# Side-chain changes in a nanobody against a RelE/ParE family toxin

The surface covered by the binder is largely helical, with a short strand and a loop alongside, and it mixes hydrophobic side chains with polar and charged ones. It belongs to a RelE/ParE family toxin from a type II toxin-antitoxin system of Eubacteriales. The binder is a nanobody of 125 residues.

Target sequence: MYDISFFKDKNGKSPVLEYINKLEEKSSNDKRARVKLDKINKSFQLLREKGTTIGAPIIRNLEKNIYKIRVLDSRFFFLREGNTFVMISHFIKNTQKTPEKEKNIARKRWREFYDNISDK

Starting nanobody: EVQLVESGGGLVQPGGSLRLSCAASGFTRRINQWAWFRQAPGKEREGVSGIITFGGITYYADSVKGRFTISSDNAKNTVYLQMNSLRPEDTAVYYCARTDRLRGYPLDEEEYEYWGKGTLVTVSS

Predicted complex (target, then binder):
Amino acid sequence: MYDISFFKDKNGKSPVLEYINKLEEKSSNDKRARVKLDKINKSFQLLREKGTTIGAPIIRNLEKNIYKIRVLDSRFFFLREGNTFVMISHFIKNTQKTPEKEKNIARKRWREFYDNISDK
Amino acid sequence: EVQLVESGGGLVQPGGSLRLSCAASGFTRRINQWAWFRQAPGKEREGVSGIITFGGITYYADSVKGRFTISSDNAKNTVYLQMNSLRPEDTAVYYCARTDRLRGYPLDEEEYEYWGKGTLVTVSS
Repeated sequence: MYDISFFKDKNGKSPVLEYINKLEEKSSNDKRARVKLDKINKSFQLLREKGTTIGAPIIRNLEKNIYKIRVLDSRFFFLREGNTFVMISHFIKNTQKTPEKEKNIARKRWREFYDNISDK
Repeated sequence: EVQLVESGGGLVQPGGSLRLSCAASGFTRRINQWAWFRQAPGKEREGVSGIITFGGITYYADSVKGRFTISSDNAKNTVYLQMNSLRPEDTAVYYCARTDRLRGYPLDEEEYEYWGKGTLVTVSS
């Protein structure tokens, strides 16, 4: 079984957790937010159980150790570090292709994650 | 009003097992973050295990990994800590903590708003 952790930026904020918190706040008054939140919950559980062997179309490798998991219209980039998946970004997909902007955000956070480890 | 009540502490021999429970009342959020902390006499309080009730995500201090198991029952608003292969160094007051906002690393005590009063675990031959 795999571990999941959450990237924190230099301000101590986790972009993925901030998104999850916002969905939870909406879910008390919005059934669609509640359904999406429940599906994200189950997808993270499955990721812990199966890892990246879940495969396409749910999980795709972007490059190196960076992966993307899809849940409805939500996409989560994560990196694999040993037995841990580190959630680094999310976005809402409104086109067939992943926007280059979102890939670049994931690459930047990948570099930040490894820079923080090196400094320690 | 929010309350956390721990139970299940006691005296046990080395190699023994205990199961701690922490029941919460007054909370309305479905997604939350729990942790168990412990404080031995003369030591700083330390994180033991944590759970985010989203994704079944669990965390363990290295000193307890493989021996302790955290779990939750959202329907009962309760978190559990199964402690196996207990050692004398596990002797401490164990505290349950909770927050209704996901905060990332669940073993940081500053992330928690609500705390129980603690339950004593003594591991002694």

Numbering is sequential along each chain and follows no antibody scheme. Of the nanobody's three binding loops, CDR1 meets target Glu24, Leu37 and Asp38. CDR2 reaches from the target's strand residues Ile4 and Phe6 to the helix bearing Asn41 and Arg48, while CDR3 lies against target Lys8 and the helix running through Leu17 and Glu25. All structures and effects on binding described here are computed, not measured.

## Trial 1: I52M/G55Y/G56H

The predicted effect of I52M/G55Y/G56H on binding is detrimental. In CDR2, Met52 fits more closely against target Phe6, and His56 keeps the backbone hydrogen bond to target Arg48. Tyr55 takes over contacts with target Ile20, Ile40 and Phe44 that binder Phe54 loses, suggesting that the two rings compete for one patch. The starting design is retained.

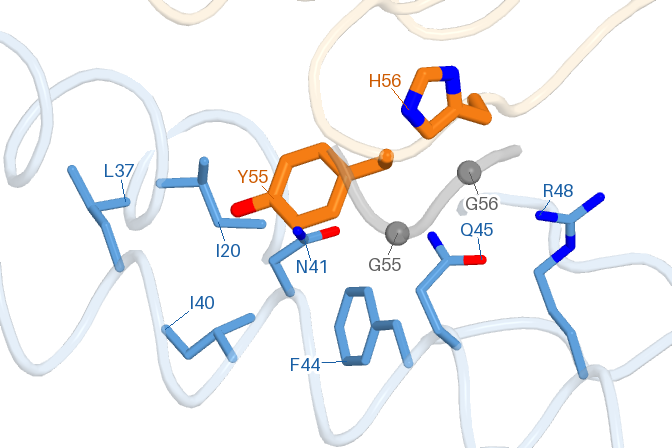
G55Y/G56H near target Ile20, Ile40, Phe44 and Arg48, with old side chains in gray, new ones in orange and target residues in blue. The close-ups each come from a single predicted structure, whose polar contacts are dashed; only those that persist from model to model count as bonds in the text.

## Trial 2: R30S/G56T

In a word, the prediction for R30S/G56T is worse. Serine cannot reproduce the salt bridge from CDR1 Arg30 to target Asp38, and threonine may constrain the CDR2 backbone where it bonds to target Arg48. The variant cannot be placed reliably, so both explanations are tentative.

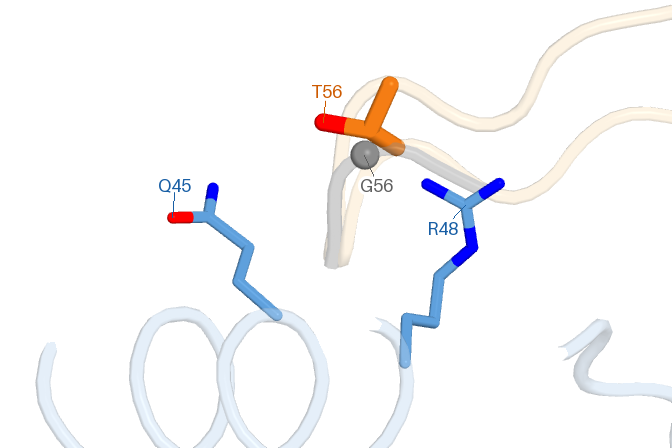
G56T beside target Gln45 and Arg48.

## Trial 3: G55Y/R101H

Should G55Y/R101H be made, recognition of the target is expected to deteriorate sharply. A bulky ring replaces the glycine that hydrogen-bonds to target Asn41, and a shorter, mostly neutral histidine replaces the CDR3 arginine paired with target Glu25. Either could be costly, but the new contacts are uncertain.

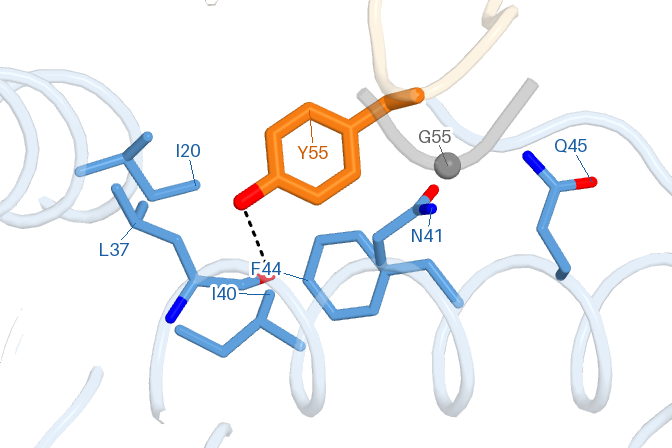
G55Y with target Ile40, Asn41, Phe44 and Gln45.

## Trial 4: G55Y/I57F

In models of the complex, G55Y/I57F binds far less favorably than the starting design. Binder Ile57 ordinarily rests on target Ile4 and Phe6. Two additional rings may overcrowd CDR2, although no dependable structure confirms this.

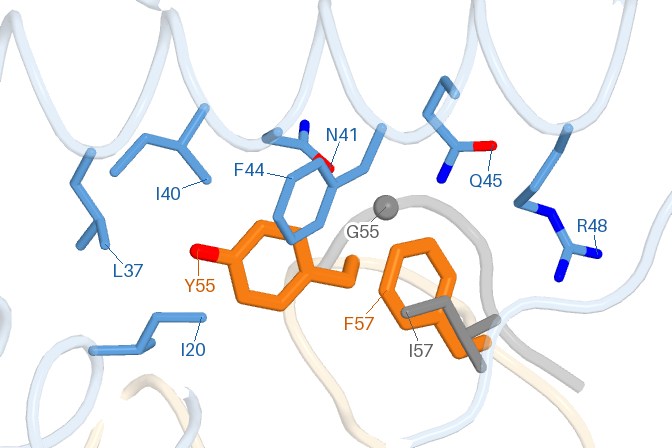
G55Y/I57F with target Asn41, Phe44 and Arg48.

## Trial 5: I52L/G104V

After I52L/G104V, the predicted affinity is higher. Leu52 packs against target Phe6, which isoleucine only grazes. In CDR3, Val104 contacts the target's loop residues Lys8 and Ser14, whereas glycine only skims Lys8 and Leu17. Closer packing at either site may outweigh the loss of binder Arg103's backbone hydrogen bond to target Lys8. Both changes are carried forward.

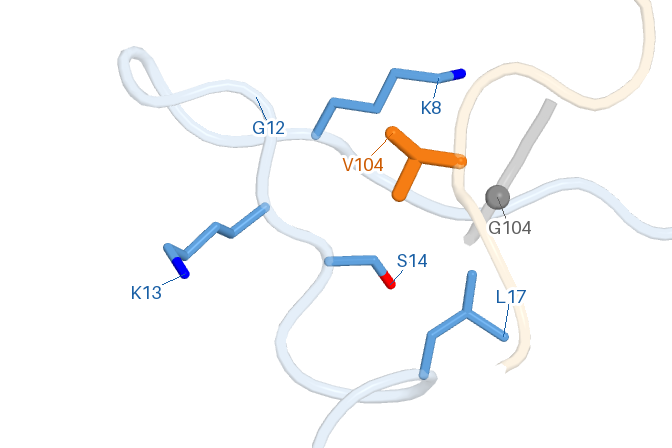
G104V beside target Lys8, Ser14 and Leu17.

## Trial 6: R30I/G56Q/L102V

R30I/G56Q/L102V is predicted to give a much poorer binder than the best design so far. Isoleucine removes the charge that pairs with target Asp38, glutamine replaces a flexible glycine, and valine shortens the CDR3 side chain lying on target Leu17. With the binding geometry unresolved, these possible costs cannot be separated.

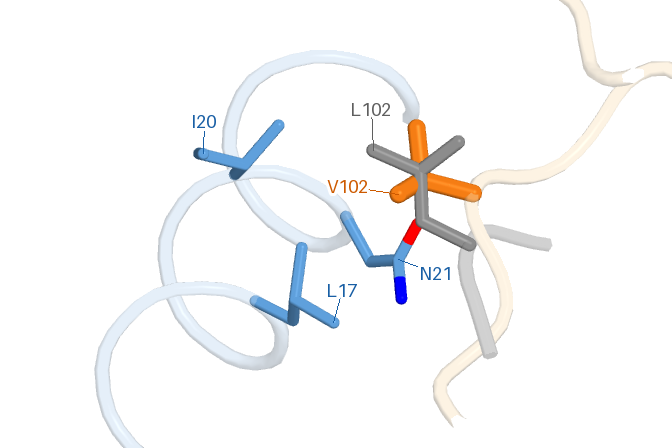
L102V with target Leu17, Ile20 and Asn21.

## Trial 7: I31V/L102I

The computed effect of I31V/L102I is strongly detrimental. Val31 in CDR1 still touches target Glu24 and Leu37. Ile102 keeps leucine's contacts and adds packing against target Ile20 and Asn21, while binder Val104 loses target Ser14. Branching nearer the backbone may shift CDR3, but the contacts do not explain so large a decline.

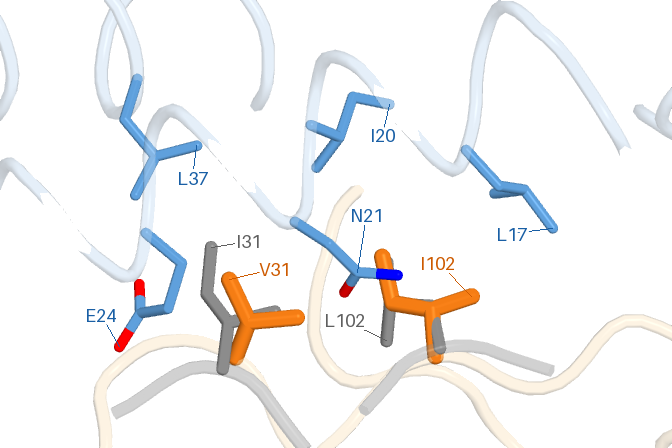
I31V/L102I with target Leu17, Ile20, Asn21, Glu24 and Leu37.

## Trial 8: R30Y/T58R/R101P

The prediction for R30Y/T58R/R101P is, in short, much worse. Tyr30 packs along target Glu24, Arg34 and Leu37, but exchanges the salt bridge to Asp38 for a hydrogen bond. In CDR2, Thr58 is peripheral and Arg58 finds no steady partner. Pro101 gives up salt bridges to target Glu18 and Glu25 and scarcely reaches Asn21. Lost charge pairing is therefore a plausible cause.

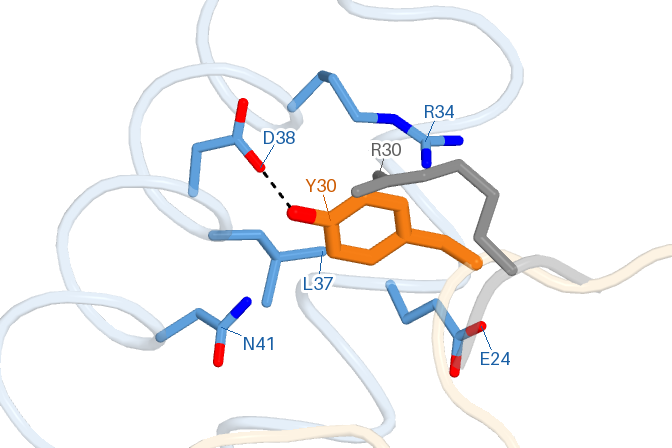
R30Y among target Glu24, Arg34, Leu37 and Asp38.

## Trial 9: R30S/I31V

If R30S/I31V is introduced, recognition is expected to deteriorate. Val31 again preserves its contacts. Ser30 hydrogen-bonds to target Glu24, but loses arginine's packing against target Arg34 and its salt bridge to Asp38. Any relief from removing a positive charge beside target Arg34 appears insufficient to compensate.

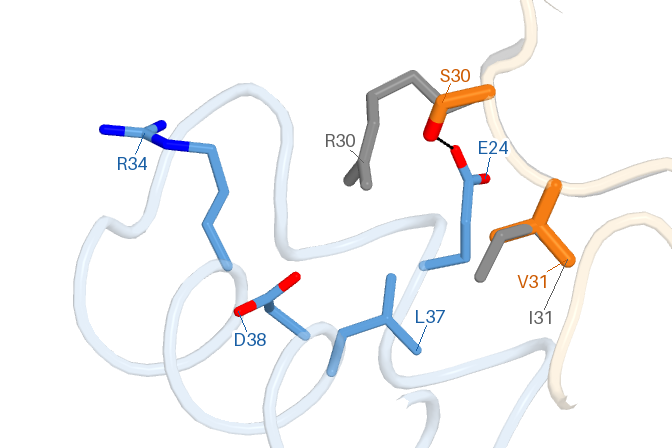
R30S/I31V with target Glu24, Arg34, Leu37 and Asp38.

## Trial 10: F54N/I57A

As modelled, F54N/I57A binds far less favorably than the best design so far. Binder Phe54 covers target Ile20, Leu37, Ile40, Asn41 and Phe44, and binder Ile57 covers the strand. A polar asparagine and a small alanine probably bury these mostly hydrophobic surfaces poorly, though the variant's placement is uncertain.

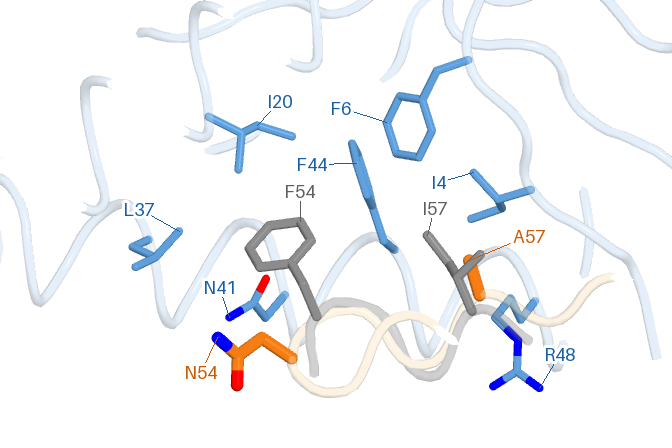
F54N/I57A with target Ile4, Phe6, Ile20, Leu37 and Phe44.

## Trial 11: I57G/R101I/V104I

After I57G/R101I/V104I, the computed affinity is much lower. Glycine offers no side chain to the target's strand, Ile101 cannot pair with its glutamates, and Ile104 adds bulk beside its loop. No reliable arrangement emerges to show which matters most.

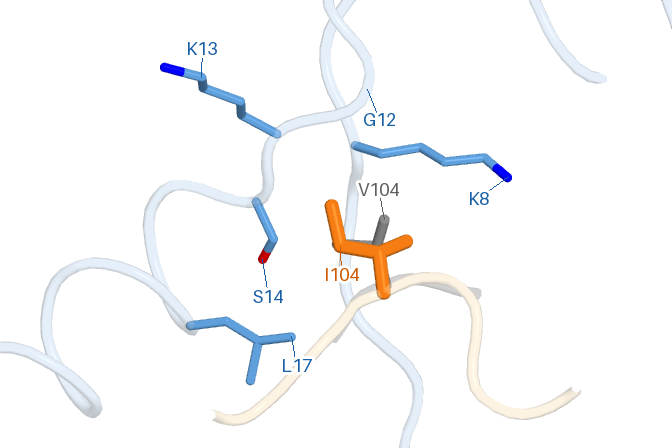
V104I beside target Lys8, Ser14 and Leu17.

## Trial 12: F54I/E109P/E111T

With F54I/E109P/E111T, the nanobody is predicted to bind better than the best design so far. Ile54 retains only target Ile40 and Asn41 from phenylalanine's broad footprint, while binder Gly55 gains a backbone hydrogen bond to target Arg48. The smaller hydrophobic residue may let CDR2 settle more closely. CDR3 positions 109 and 111 have no lasting target contact before or after, but could act through loop shape or reduced negative charge. All three changes are kept.

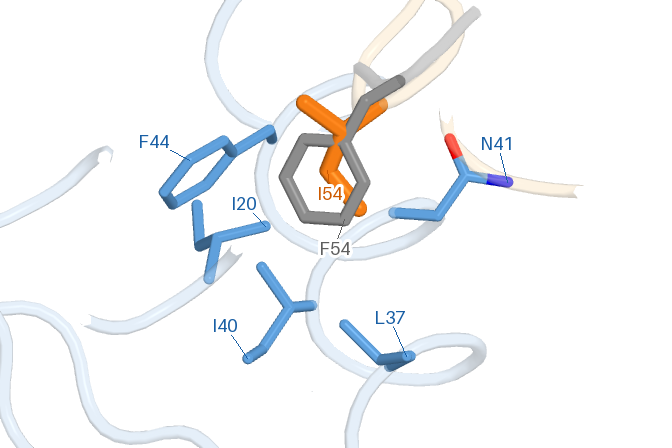
F54I with target Ile20, Leu37, Ile40, Asn41 and Phe44.

## Trial 13: G56Q/I57P

The modelled effect of G56Q/I57P on binding is unfavorable. Gln56 maintains the backbone bond to target Arg48, but Pro57 only brushes target Ile4, Phe6 and Arg48. Weaker packing against the strand probably outweighs a new contact between binder Ile54 and target Ile20.

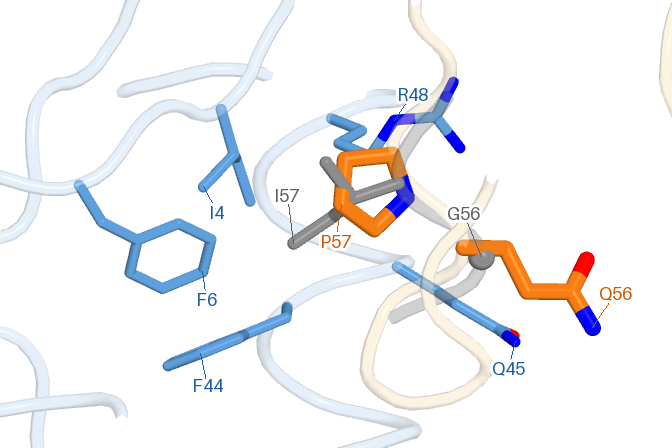
G56Q/I57P near target Ile4, Phe6 and Arg48.

## Trial 14: I57L/L102F

Put briefly, I57L/L102F is predicted to be much worse. Leu57 holds the strand contacts and adds target Arg48, but binder Leu52 loses target Phe6. Phe102 keeps target Leu17 and Ile20 and the backbone bond to Asn21, yet no longer packs against that asparagine. Since both replacements are hydrophobic, shape seems to matter at one or both sites.

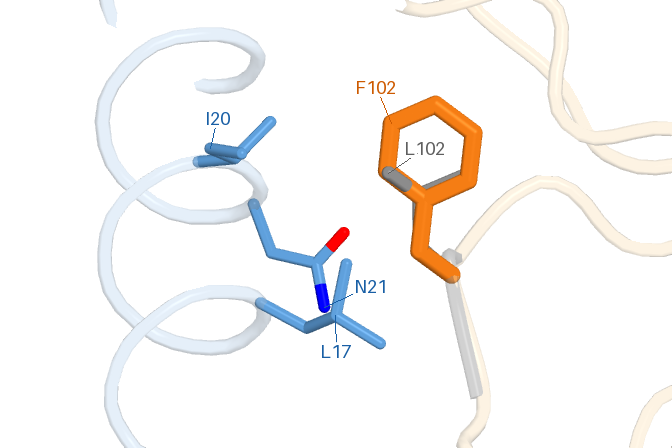
L102F beside target Leu17, Ile20 and Asn21.

## Trial 15: G55E/I57S/R101N

Should G55E/I57S/R101N be made, recognition is predicted to deteriorate greatly. Glu55 brings bulk and charge where the backbone bonds to target Asn41 and Arg48, Ser57 offers little hydrophobic surface, and Asn101 cannot form salt bridges. These costs are inferred from the earlier contacts, as the new ones are undetermined.

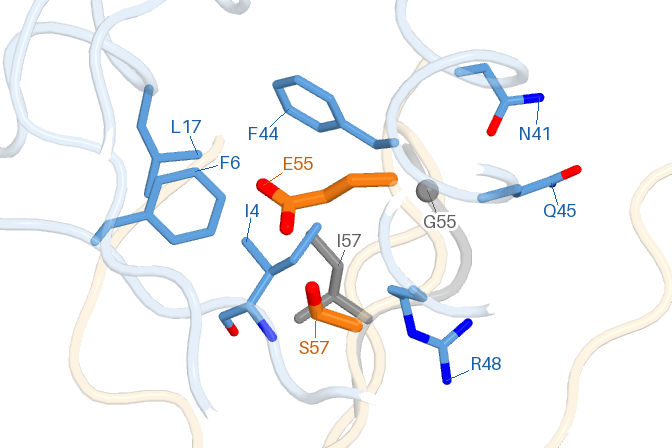
G55E/I57S laid onto the earlier design's pose, with target Ile4, Phe6, Asn41 and Arg48.

## Trial 16: I54Y/G55D

In the calculations, I54Y/G55D binds far less favorably than the best design so far. A polar ring and a carboxylate may fit poorly where CDR2 closely approaches target Ile40 and Asn41, although no trustworthy structure is available.

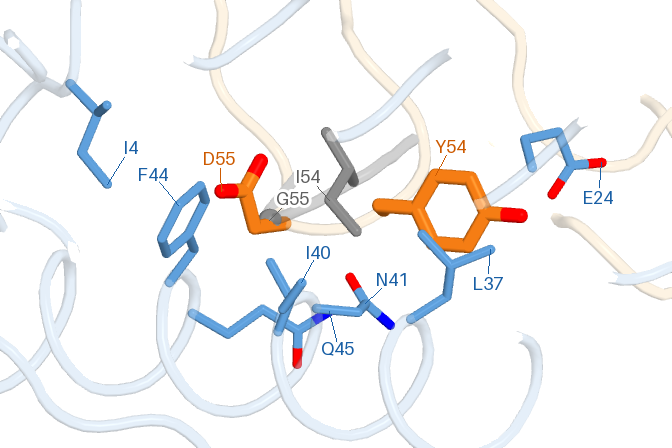
I54Y/G55D laid onto the earlier design's pose, with target Leu37, Ile40, Asn41 and Phe44.

## Trial 17: Y105G/E110S

After Y105G/E110S, the predicted affinity is higher. In CDR3, Gly105 relinquishes tyrosine's packing against target Lys8, and neither residue at position 110 engages the target steadily. In CDR2, Tyr59 regains a hydrogen bond to the backbone of target Ile4 that is present in the starting design. A small repositioning of the nanobody is possible, but the local contacts do not explain the gain. Both changes are kept.

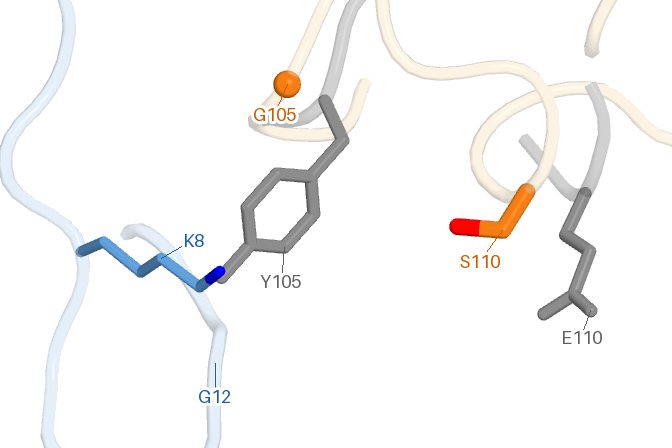
Y105G/E110S with target Lys8 and Gly12.

## I52L/F54I/G104V/Y105G/E109P/E110S/E111T

The best design overall combines the changes of trials 5, 12 and 17. Its interface is modelled with confidence, and it is predicted to bind far better than the starting nanobody.

Final sequence: EVQLVESGGGLVQPGGSLRLSCAASGFTRRINQWAWFRQAPGKEREGVSGILTIGGITYYADSVKGRFTISSDNAKNTVYLQMNSLRPEDTAVYYCARTDRLRVGPLDPSTYEYWGKGTLVTVSS

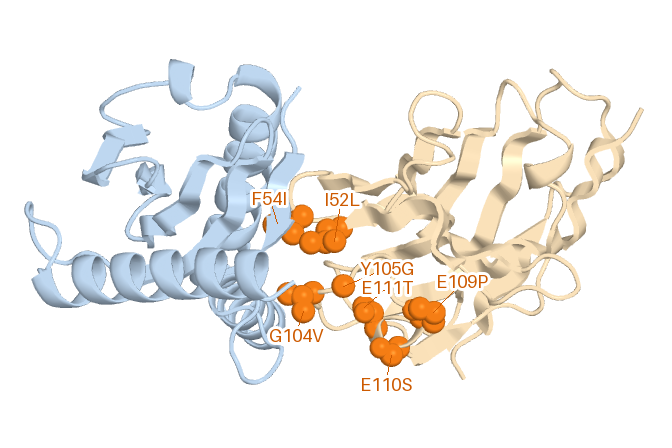
The whole final complex, with the target in pale blue, the binder in pale orange and side chains that differ from the start as orange spheres.

Because every trial combines changes, the preferences of single positions remain inferences. The predictions favor medium-sized aliphatic side chains across the interface: binder Leu52 and Ile57 on the target's strand, Ile54 on target Ile40, Ile31 on target Leu37, Leu102 on target Leu17 and Ile20, and Val104 against the target's loop. They also favor glycine at binder positions 55 and 56, where backbone hydrogen bonds reach target Asn41 and Arg48, with binder Tyr59 bonding to the strand.

The target's acidic residues appear to call for arginine. Binder Arg29 pairs with target Glu24, and binder Arg101 with target Glu18 and Glu25. Every variant replacing binder Arg30 also fares worse, although its salt bridge to target Asp38 is absent from the final model.

The predictions argue against filling the two CDR2 glycine positions, removing the arginines at 30 and 101, or placing a polar side chain at 54. At binder positions 31, 57 and 102, they discourage even conservative hydrophobic exchanges.